Researcher: The target is DNA-directed RNA polymerase subunit beta from Erythrobacteraceae, possibly just one domain: MAVPPRLTSLSPVATKLVMAIRFLALCARSRQDPVAHLTSRLGSVTAAKALLDLADCAAHSWPETVQVCKPCCCALSPDESVFAGMAEAARRGDREGFGEVLSGFIRTDRHERLYAHAVEAVAHIG

The starting nanobody, numbered sequentially like the target, is: QVQLVESGGGVVQAGGSLRLSCAASGSDFEILISAWYRQAPGNVRRLVAAIYSDGDLTNYEDSVRGRFTISRDNAENTVSLQMNSLKPEDTAIYYCNVFSMDGDSLEFGRSWGQGTQVTVSS

A model of the two together, with the target as the first chain:
Amino acid sequence: MAVPPRLTSLSPVATKLVMAIRFLALCARSRQDPVAHLTSRLGSVTAAKALLDLADCAAHSWPETVQVCKPCCCALSPDESVFAGMAEAARRGDREGFGEVLSGFIRTDRHERLYAHAVEAVAHIG
Amino acid sequence: QVQLVESGGGVVQAGGSLRLSCAASGSDFEILISAWYRQAPGNVRRLVAAIYSDGDLTNYEDSVRGRFTISRDNAENTVSLQMNSLKPEDTAIYYCNVFSMDGDSLEFGRSWGQGTQVTVSS
Repeated sequence: MAVPPRLTSLSPVATKLVMAIRFLALCARSRQDPVAHLTSRLGSVTAAKALLDLADCAAHSWPETVQVCKPCCCALSPDESVFAGMAEAARRGDREGFGEVLSGFIRTDRHERLYAHAVEAVAHIG
Repeated sequence: QVQLVESGGGVVQAGGSLRLSCAASGSDFEILISAWYRQAPGNVRRLVAAIYSDGDLTNYEDSVRGRFTISRDNAENTVSLQMNSLKPEDTAIYYCNVFSMDGDSLEFGRSWGQGTQVTVSS
């Protein structure tokens, strides 16, 4: 129905976050250690840990599993669009805008932890 | 879906040791973080220890640091919690938790075990 948002419309930090999450699916298919490969991709083990912690926090906070697209996909899944919005709001320090990204979808009591993890992740990958 | 089976709980005297084990099974998944949580009567479930897929990165609750050791066996898809110098306040239901990615269905999520009781008598 609606045209899905495109990967190419994202800021550099949002793109890097979404692509890193998609990369986890490649590690799972190839049975390769995601910490080592994310460390190489993101430039530090601290960045890899911060990304994994954000993804884990999202898995805790989401009402269902989190869906990603294949790495070569030009469109964003609805869940990837939320991640991109979180990254952009966190990059700007926009706590209110961050809450708007999650509004009506994620329970309000989950927002603060997600924000803290998102800020940490963008600080290390951005 | 990842299914988790916990074992190793029981009753032990203060100062004693127990080893909890959690075996993960399912099709075409990669475990990114394995963790143990515990819930004492009347309390919320709290993180005890977590280990990342590399086997080296770990997090521990302050009250168990130095006494508990989390480890994983990638070949067996098993995570273990060695609990030494047990105290009565360690009495709780211990839950295995994994954060995993499914490479075929392109999704990630958390899975929980059913829990295993640990009781430390003084």

Modeller: All structures and outcomes here are model predictions, plausible but unconfirmed by measurement.

Researcher: What does Tyr52Phe + Leu106Glu + Phe108Leu do to the binder?

Modeller: Predicted binding is much weaker, with no reliable placement on the target. In CDR2, Tyr52 originally hydrogen-bonds to target Lys49 and Asp53. In CDR3, Leu106 rests against target Val68 and Lys70, and Phe108 against Ile21, Ala55, Ala59, Val66 and Phe83. Shrinking that hydrophobic anchor could be costly, but the three effects are inseparable. The starting design remains the baseline.

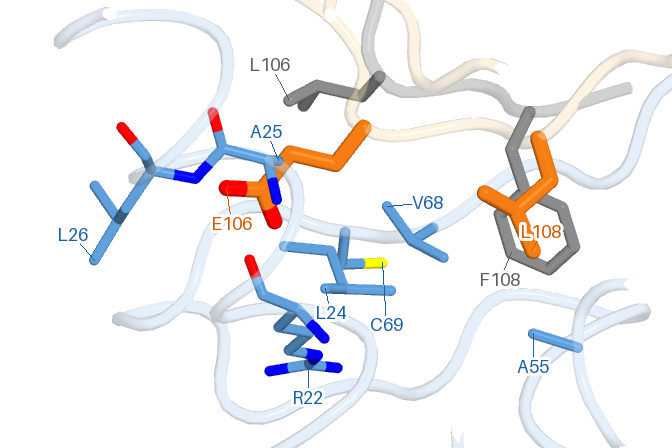
Phe108Leu and Leu106Glu laid onto the earlier pose near target Leu24, Ala55 and Val68, with old side chains gray, new ones orange and target residues blue. In every panel, a dashed line is a polar contact in that particular model; the text follows the consensus of the predictions, so the two can differ.

Researcher: And Glu30Gly, in CDR1?

Modeller: It is predicted to be beneficial and becomes the baseline. Glutamate lies against target Ala28, which glycine only grazes, while binder Leu32 gains contact with target Leu24. A charge may be unwelcome beside this nonpolar surface.

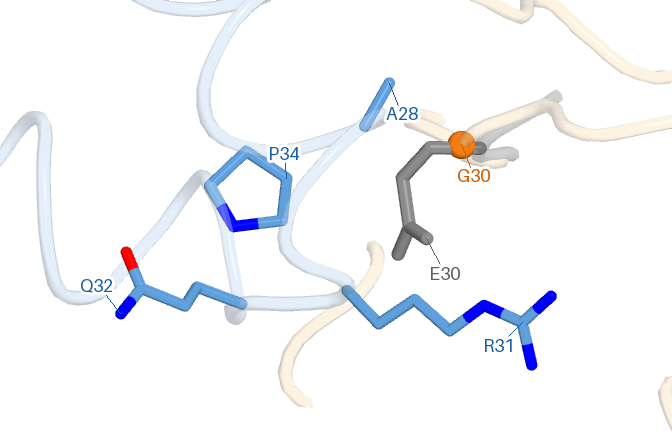
Glu30Gly near target Ala28 and Pro34.

Researcher: Next is Gly30Leu + Leu106Tyr + Glu107Arg.

Modeller: Predicted binding is stronger, so all three carry forward. Leu30 covers target Cys27, Ala28 and Pro34. Tyr106 extends its predecessor's reach to target Ala25 and Arg29. Arg107, also in CDR3, keeps glutamate's hydrogen bonds to target Thr65 and Gln67, adding one to Thr65's backbone and contact with Val66. This candidate cannot assign individual credit.

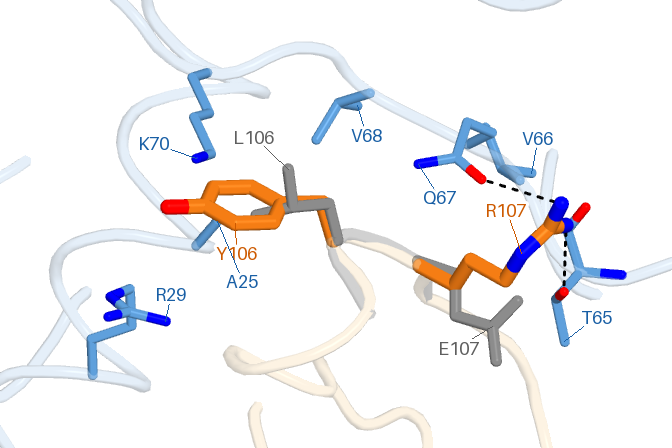
Leu106Tyr and Glu107Arg beside target Ala25, Arg29 and Thr65 through Val68.

Researcher: What about Leu30Ile + Tyr52Phe?

Modeller: The pair is predicted to be neutral, and the baseline stands. Isoleucine touches the same target residues as leucine. Phe52 loses the hydrogen bond to target Asp53 but still lies against Lys49 and Leu52, and binder Asp54 gains a salt bridge to Lys49. The hydroxyl seems dispensable here.

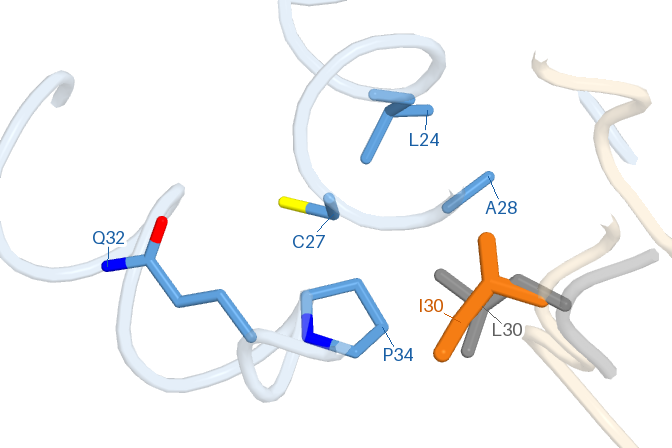
Leu30Ile beside target Cys27, Ala28 and Pro34.

Researcher: How does Phe99Leu + Arg110Asn, both in CDR3, fare?

Modeller: Predicted binding is stronger, making this the baseline. Leu99 retains contact with target Ala55 and Asp56 but leaves Ala59. Asn110 trades arginine's salt bridge to target Asp56 for a hydrogen bond, and bonds to both the side chain and backbone of His60. Binder framework residues Tyr37 and Trp112 now reach His60 too. Smaller side chains may allow a closer fit, though neither replacement is isolated.

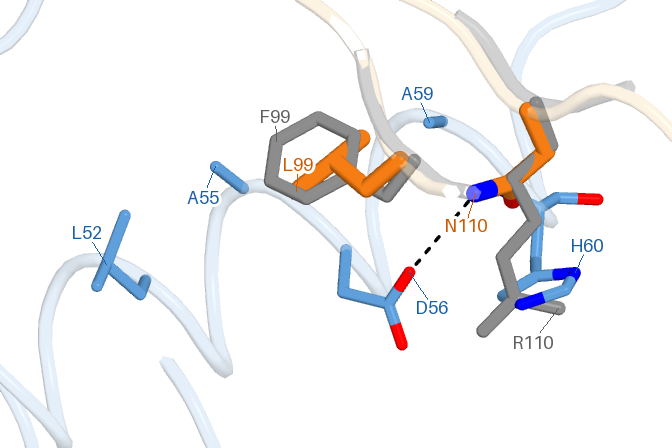
Arg110Asn and Phe99Leu near target Ala55, Asp56, Ala59 and His60.

Researcher: And Gly103Arg, in the same loop?

Modeller: Predicted binding is essentially unchanged, so glycine stays. The backbone hydrogen bond to target Arg29 persists. Arginine adds contacts with target Ala28 and Arg31, but its positive charge near Arg31 may offset them.

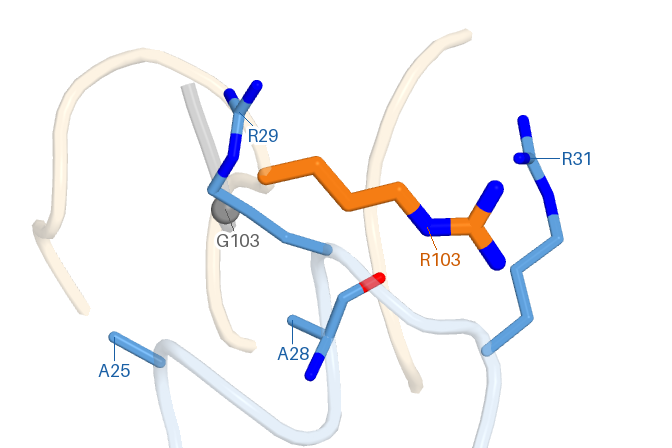
Gly103Arg near target Ala28, Arg29 and Arg31.

Researcher: What happens with Met101Asp, also in CDR3?

Modeller: It is predicted to be strongly deleterious and is dropped, with no dependable binding arrangement emerging. Methionine sits against Leu24 and Ala25 on a target helix. Aspartate probably loses that hydrophobic contact and brings a charge that is costly to bury.

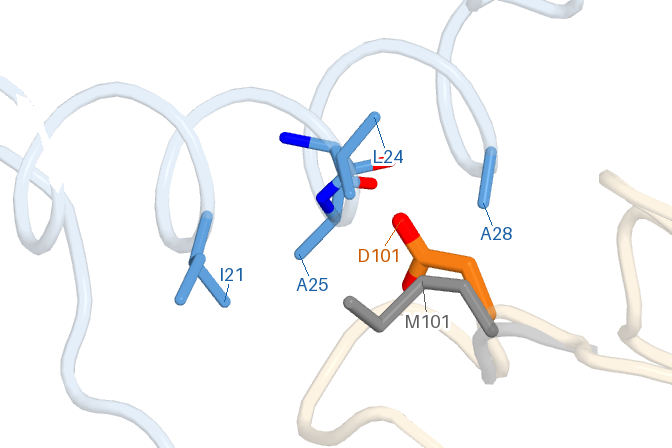
Met101Asp laid onto the earlier pose near target Ile21, Leu24, Ala25 and Ala28.

Researcher: What about Asp54Pro, in CDR2?

Modeller: Predicted binding stays about level, and the baseline is kept. Contact shifts from target Val35 to Asp33, while binder Ser53 loses its hydrogen bond to Asp33. This edge of the interface appears tolerant.

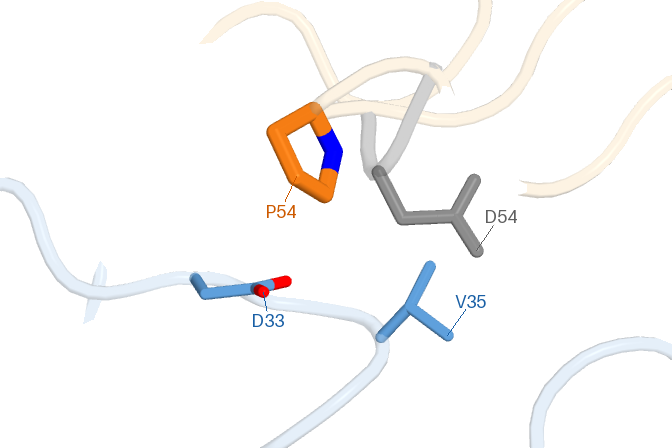
Asp54Pro beside target Asp33 and Val35.

Researcher: Then Asp54Trp + Leu99Ile + Arg107Tyr?

Modeller: Predicted binding is weaker, so none is adopted. Trp54 leaves target Val35 for the Arg31 to Asp33 loop, and Ile99 exchanges target Ala55 for Ala59. Tyr107 still touches target Thr65 and Gln67 but makes none of arginine's hydrogen bonds. Binder Ser53 and Tyr37 also lose hydrogen bonds. These polar losses may outweigh the new contacts, but no single replacement can be blamed.

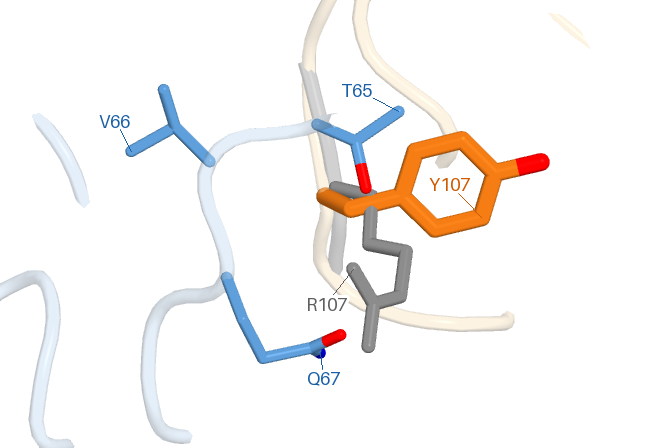
Arg107Tyr beside target Thr65, Val66 and Gln67.

Researcher: What does Gly109Thr do in CDR3?

Modeller: It is predicted to be neutral and is not retained. Glycine only brushes target Ala59 and Thr65. Threonine settles against Thr65, but binder Ser105 loses its backbone hydrogen bond to target Gln67, and CDR2 sheds some contact. Gains and losses may cancel.

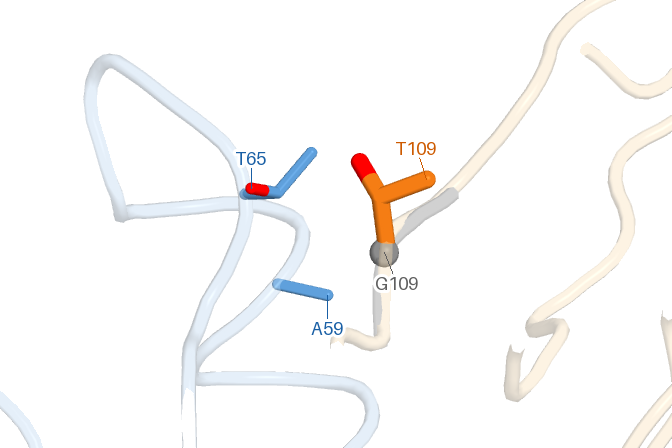
Gly109Thr near target Ala59 and Thr65.

Researcher: And Met101Arg + Arg107Asp + Phe108Tyr?

Modeller: Predicted binding is far weaker, and the baseline holds. The nanobody adopts a different pose. Arg101 leaves target Leu24 and Ala25 for a salt bridge with Glu120, Tyr108 leaves its hydrophobic pocket for target Ala116 and Glu120, and Asp107 has no consistent partner. Adding polarity at two nonpolar contacts plausibly undermines the original site, although the effects are entangled.

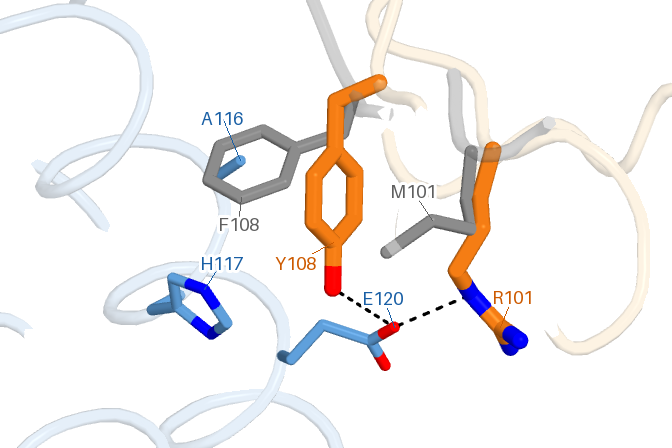
Phe108Tyr and Met101Arg near target Ala116, His117 and Glu120, with the old binder laid onto the new pose.

Researcher: How about Tyr52Arg?

Modeller: It is predicted to be deleterious, so tyrosine stays. Arginine forms a salt bridge with target Asp53, but loses the ring's contact with Leu52 and brings positive charge near Lys49. Since phenylalanine is tolerated, an uncharged ring seems to matter more than bonding to Asp53.

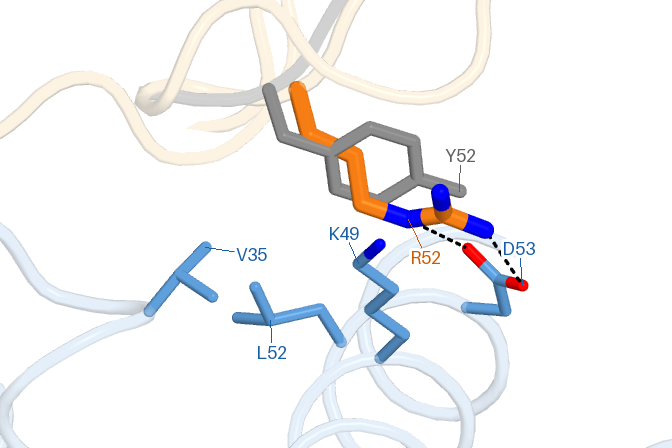
Tyr52Arg near target Lys49, Leu52 and Asp53.

Researcher: What follows from Ser105Gln, in CDR3?

Modeller: Predicted binding is much the same, leaving the baseline in place. Either residue bonds to target Gln67 through its backbone, which may explain the tolerance. Binder Arg107 loses its hydrogen bonds to target Thr65 without evident cost, so those seem nonessential.

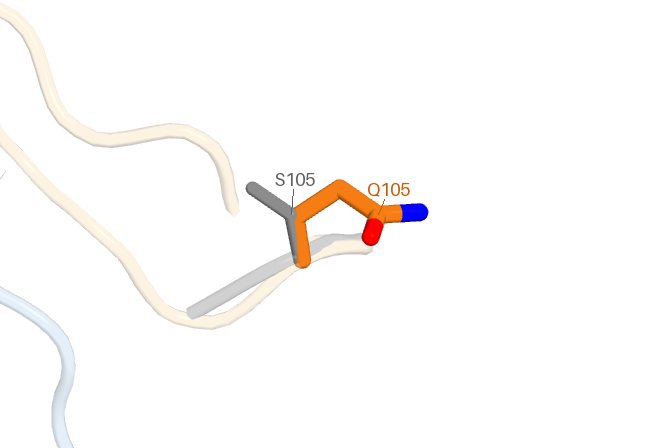
Ser105Gln, with no target residue close enough to be drawn.

Researcher: And Tyr106His?

Modeller: This is predicted to be neutral and is not taken forward. A backbone hydrogen bond to target Gln67 disappears, but the smaller ring still meets Ala25, Val68 and Lys70, and the main-chain pairing with Val68 survives.

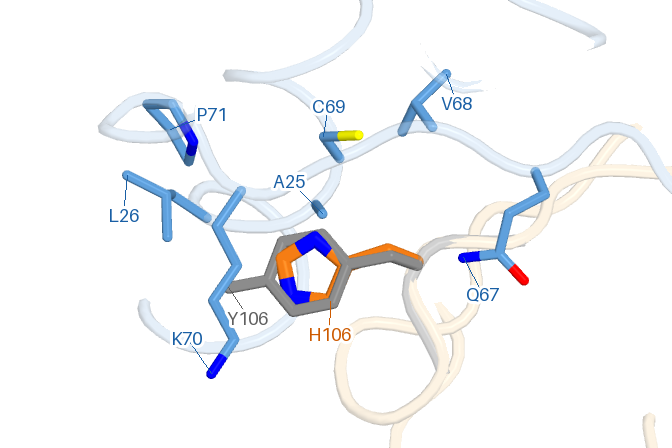
Tyr106His near target Ala25, Val68 and Lys70.

Researcher: What if we make Leu30Gly?

Modeller: Predicted binding hardly changes, and the baseline keeps leucine. Glycine gives up target Cys27 and Pro34 and only skims Ala28, while binder Tyr106 picks up target Cys69 and Pro71. Removing the original glutamate apparently matters more than filling this spot.

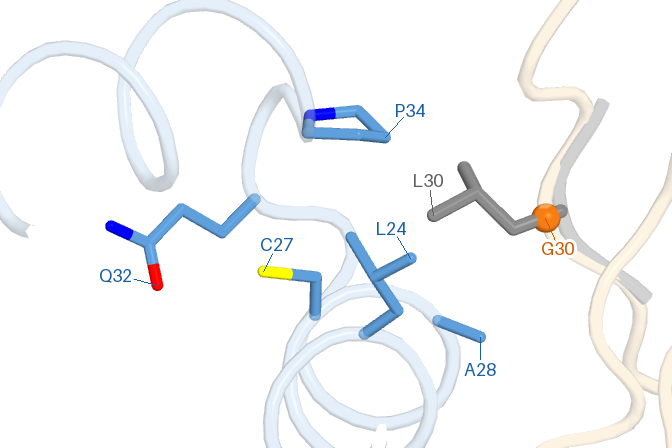
Leu30Gly beside target Cys27, Ala28 and Pro34.

Researcher: What about Tyr52Glu + Met101Trp + Asn110Gln?

Modeller: The combination is predicted to be strongly deleterious and is set aside, as no credible pose emerges. Glu52 would replace a ring with negative charge beside target Asp53, Trp101 might crowd target Leu24 and Ala25, and the longer Gln110 could disturb the hydrogen bonds to target Asp56 and His60. Any of these might contribute.

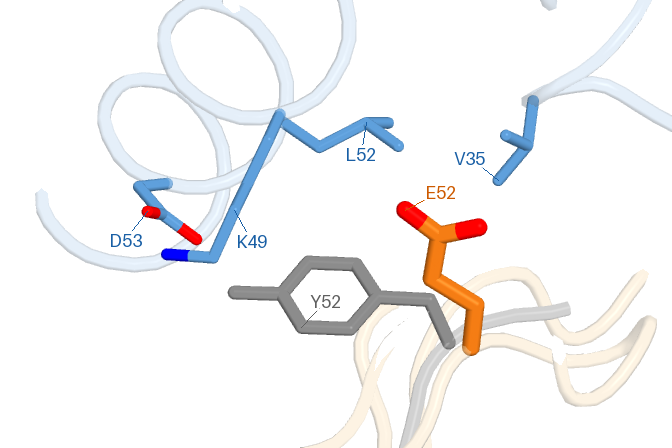
Tyr52Glu laid onto the earlier pose near target Lys49, Leu52 and Asp53.

Researcher: And Tyr106Gly?

Modeller: It is predicted to be neutral, so the baseline stands. The ring's contacts with target Ala25, Val68 and Lys70 vanish, yet the main-chain hydrogen bond to Val68 remains, suggesting that the backbone does the work. With glycine tolerated at both 30 and 106, Glu107Arg is the likeliest source of that trio's earlier gain, though it is never tested alone.

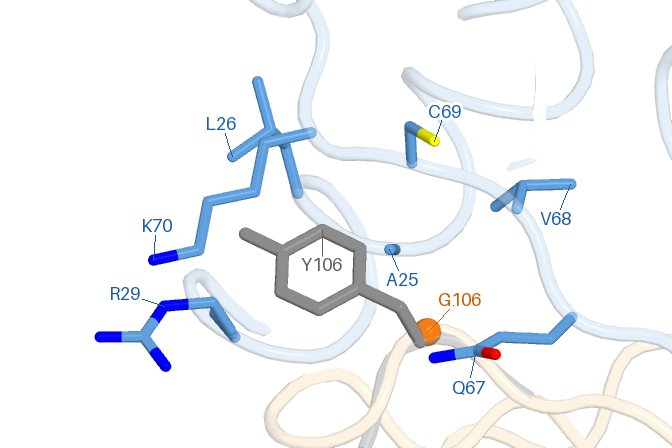
Tyr106Gly near target Ala25, Val68 and Lys70.

Researcher: Which design is best overall?

Modeller: The one carrying Glu30Leu + Phe99Leu + Leu106Tyr + Glu107Arg + Arg110Asn. Its modelled interface is confident, and predicted binding is much stronger than at the start: QVQLVESGGGVVQAGGSLRLSCAASGSDFLILISAWYRQAPGNVRRLVAAIYSDGDLTNYEDSVRGRFTISRDNAENTVSLQMNSLKPEDTAIYYCNVLSMDGDSYRFGNSWGQGTQVTVSS

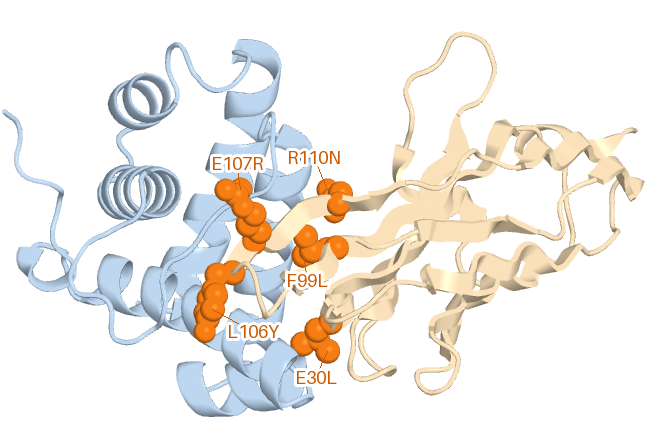
The final complex, with the target pale blue, the binder pale orange and side chains that differ from the start as orange spheres.

Researcher: What does this target want from a binder?

Modeller: The predictions favor hydrophobic side chains against its helices: Met101 on target Leu24 and Ala25, an uncharged aromatic at binder position 52 against target Lys49 and Leu52, and probably Phe108 in the pocket around target Ile21, Val66 and Phe83, although it is only replaced in combinations.

They also favor CDR3 backbone pairing with target Val66 and Val68, probably arginine at 107 beside target Gln67, and the compact pair Leu99 and Asn110 along the target's Ala55 to His60 stretch. Binder positions 54, 103, 105, 106 and 109 tolerate some variation, and 30 accepts glycine or an aliphatic side chain. The predictions argue against glutamate at 30, charge at 52 or 101, and giving up a hydrophobic contact for a salt bridge.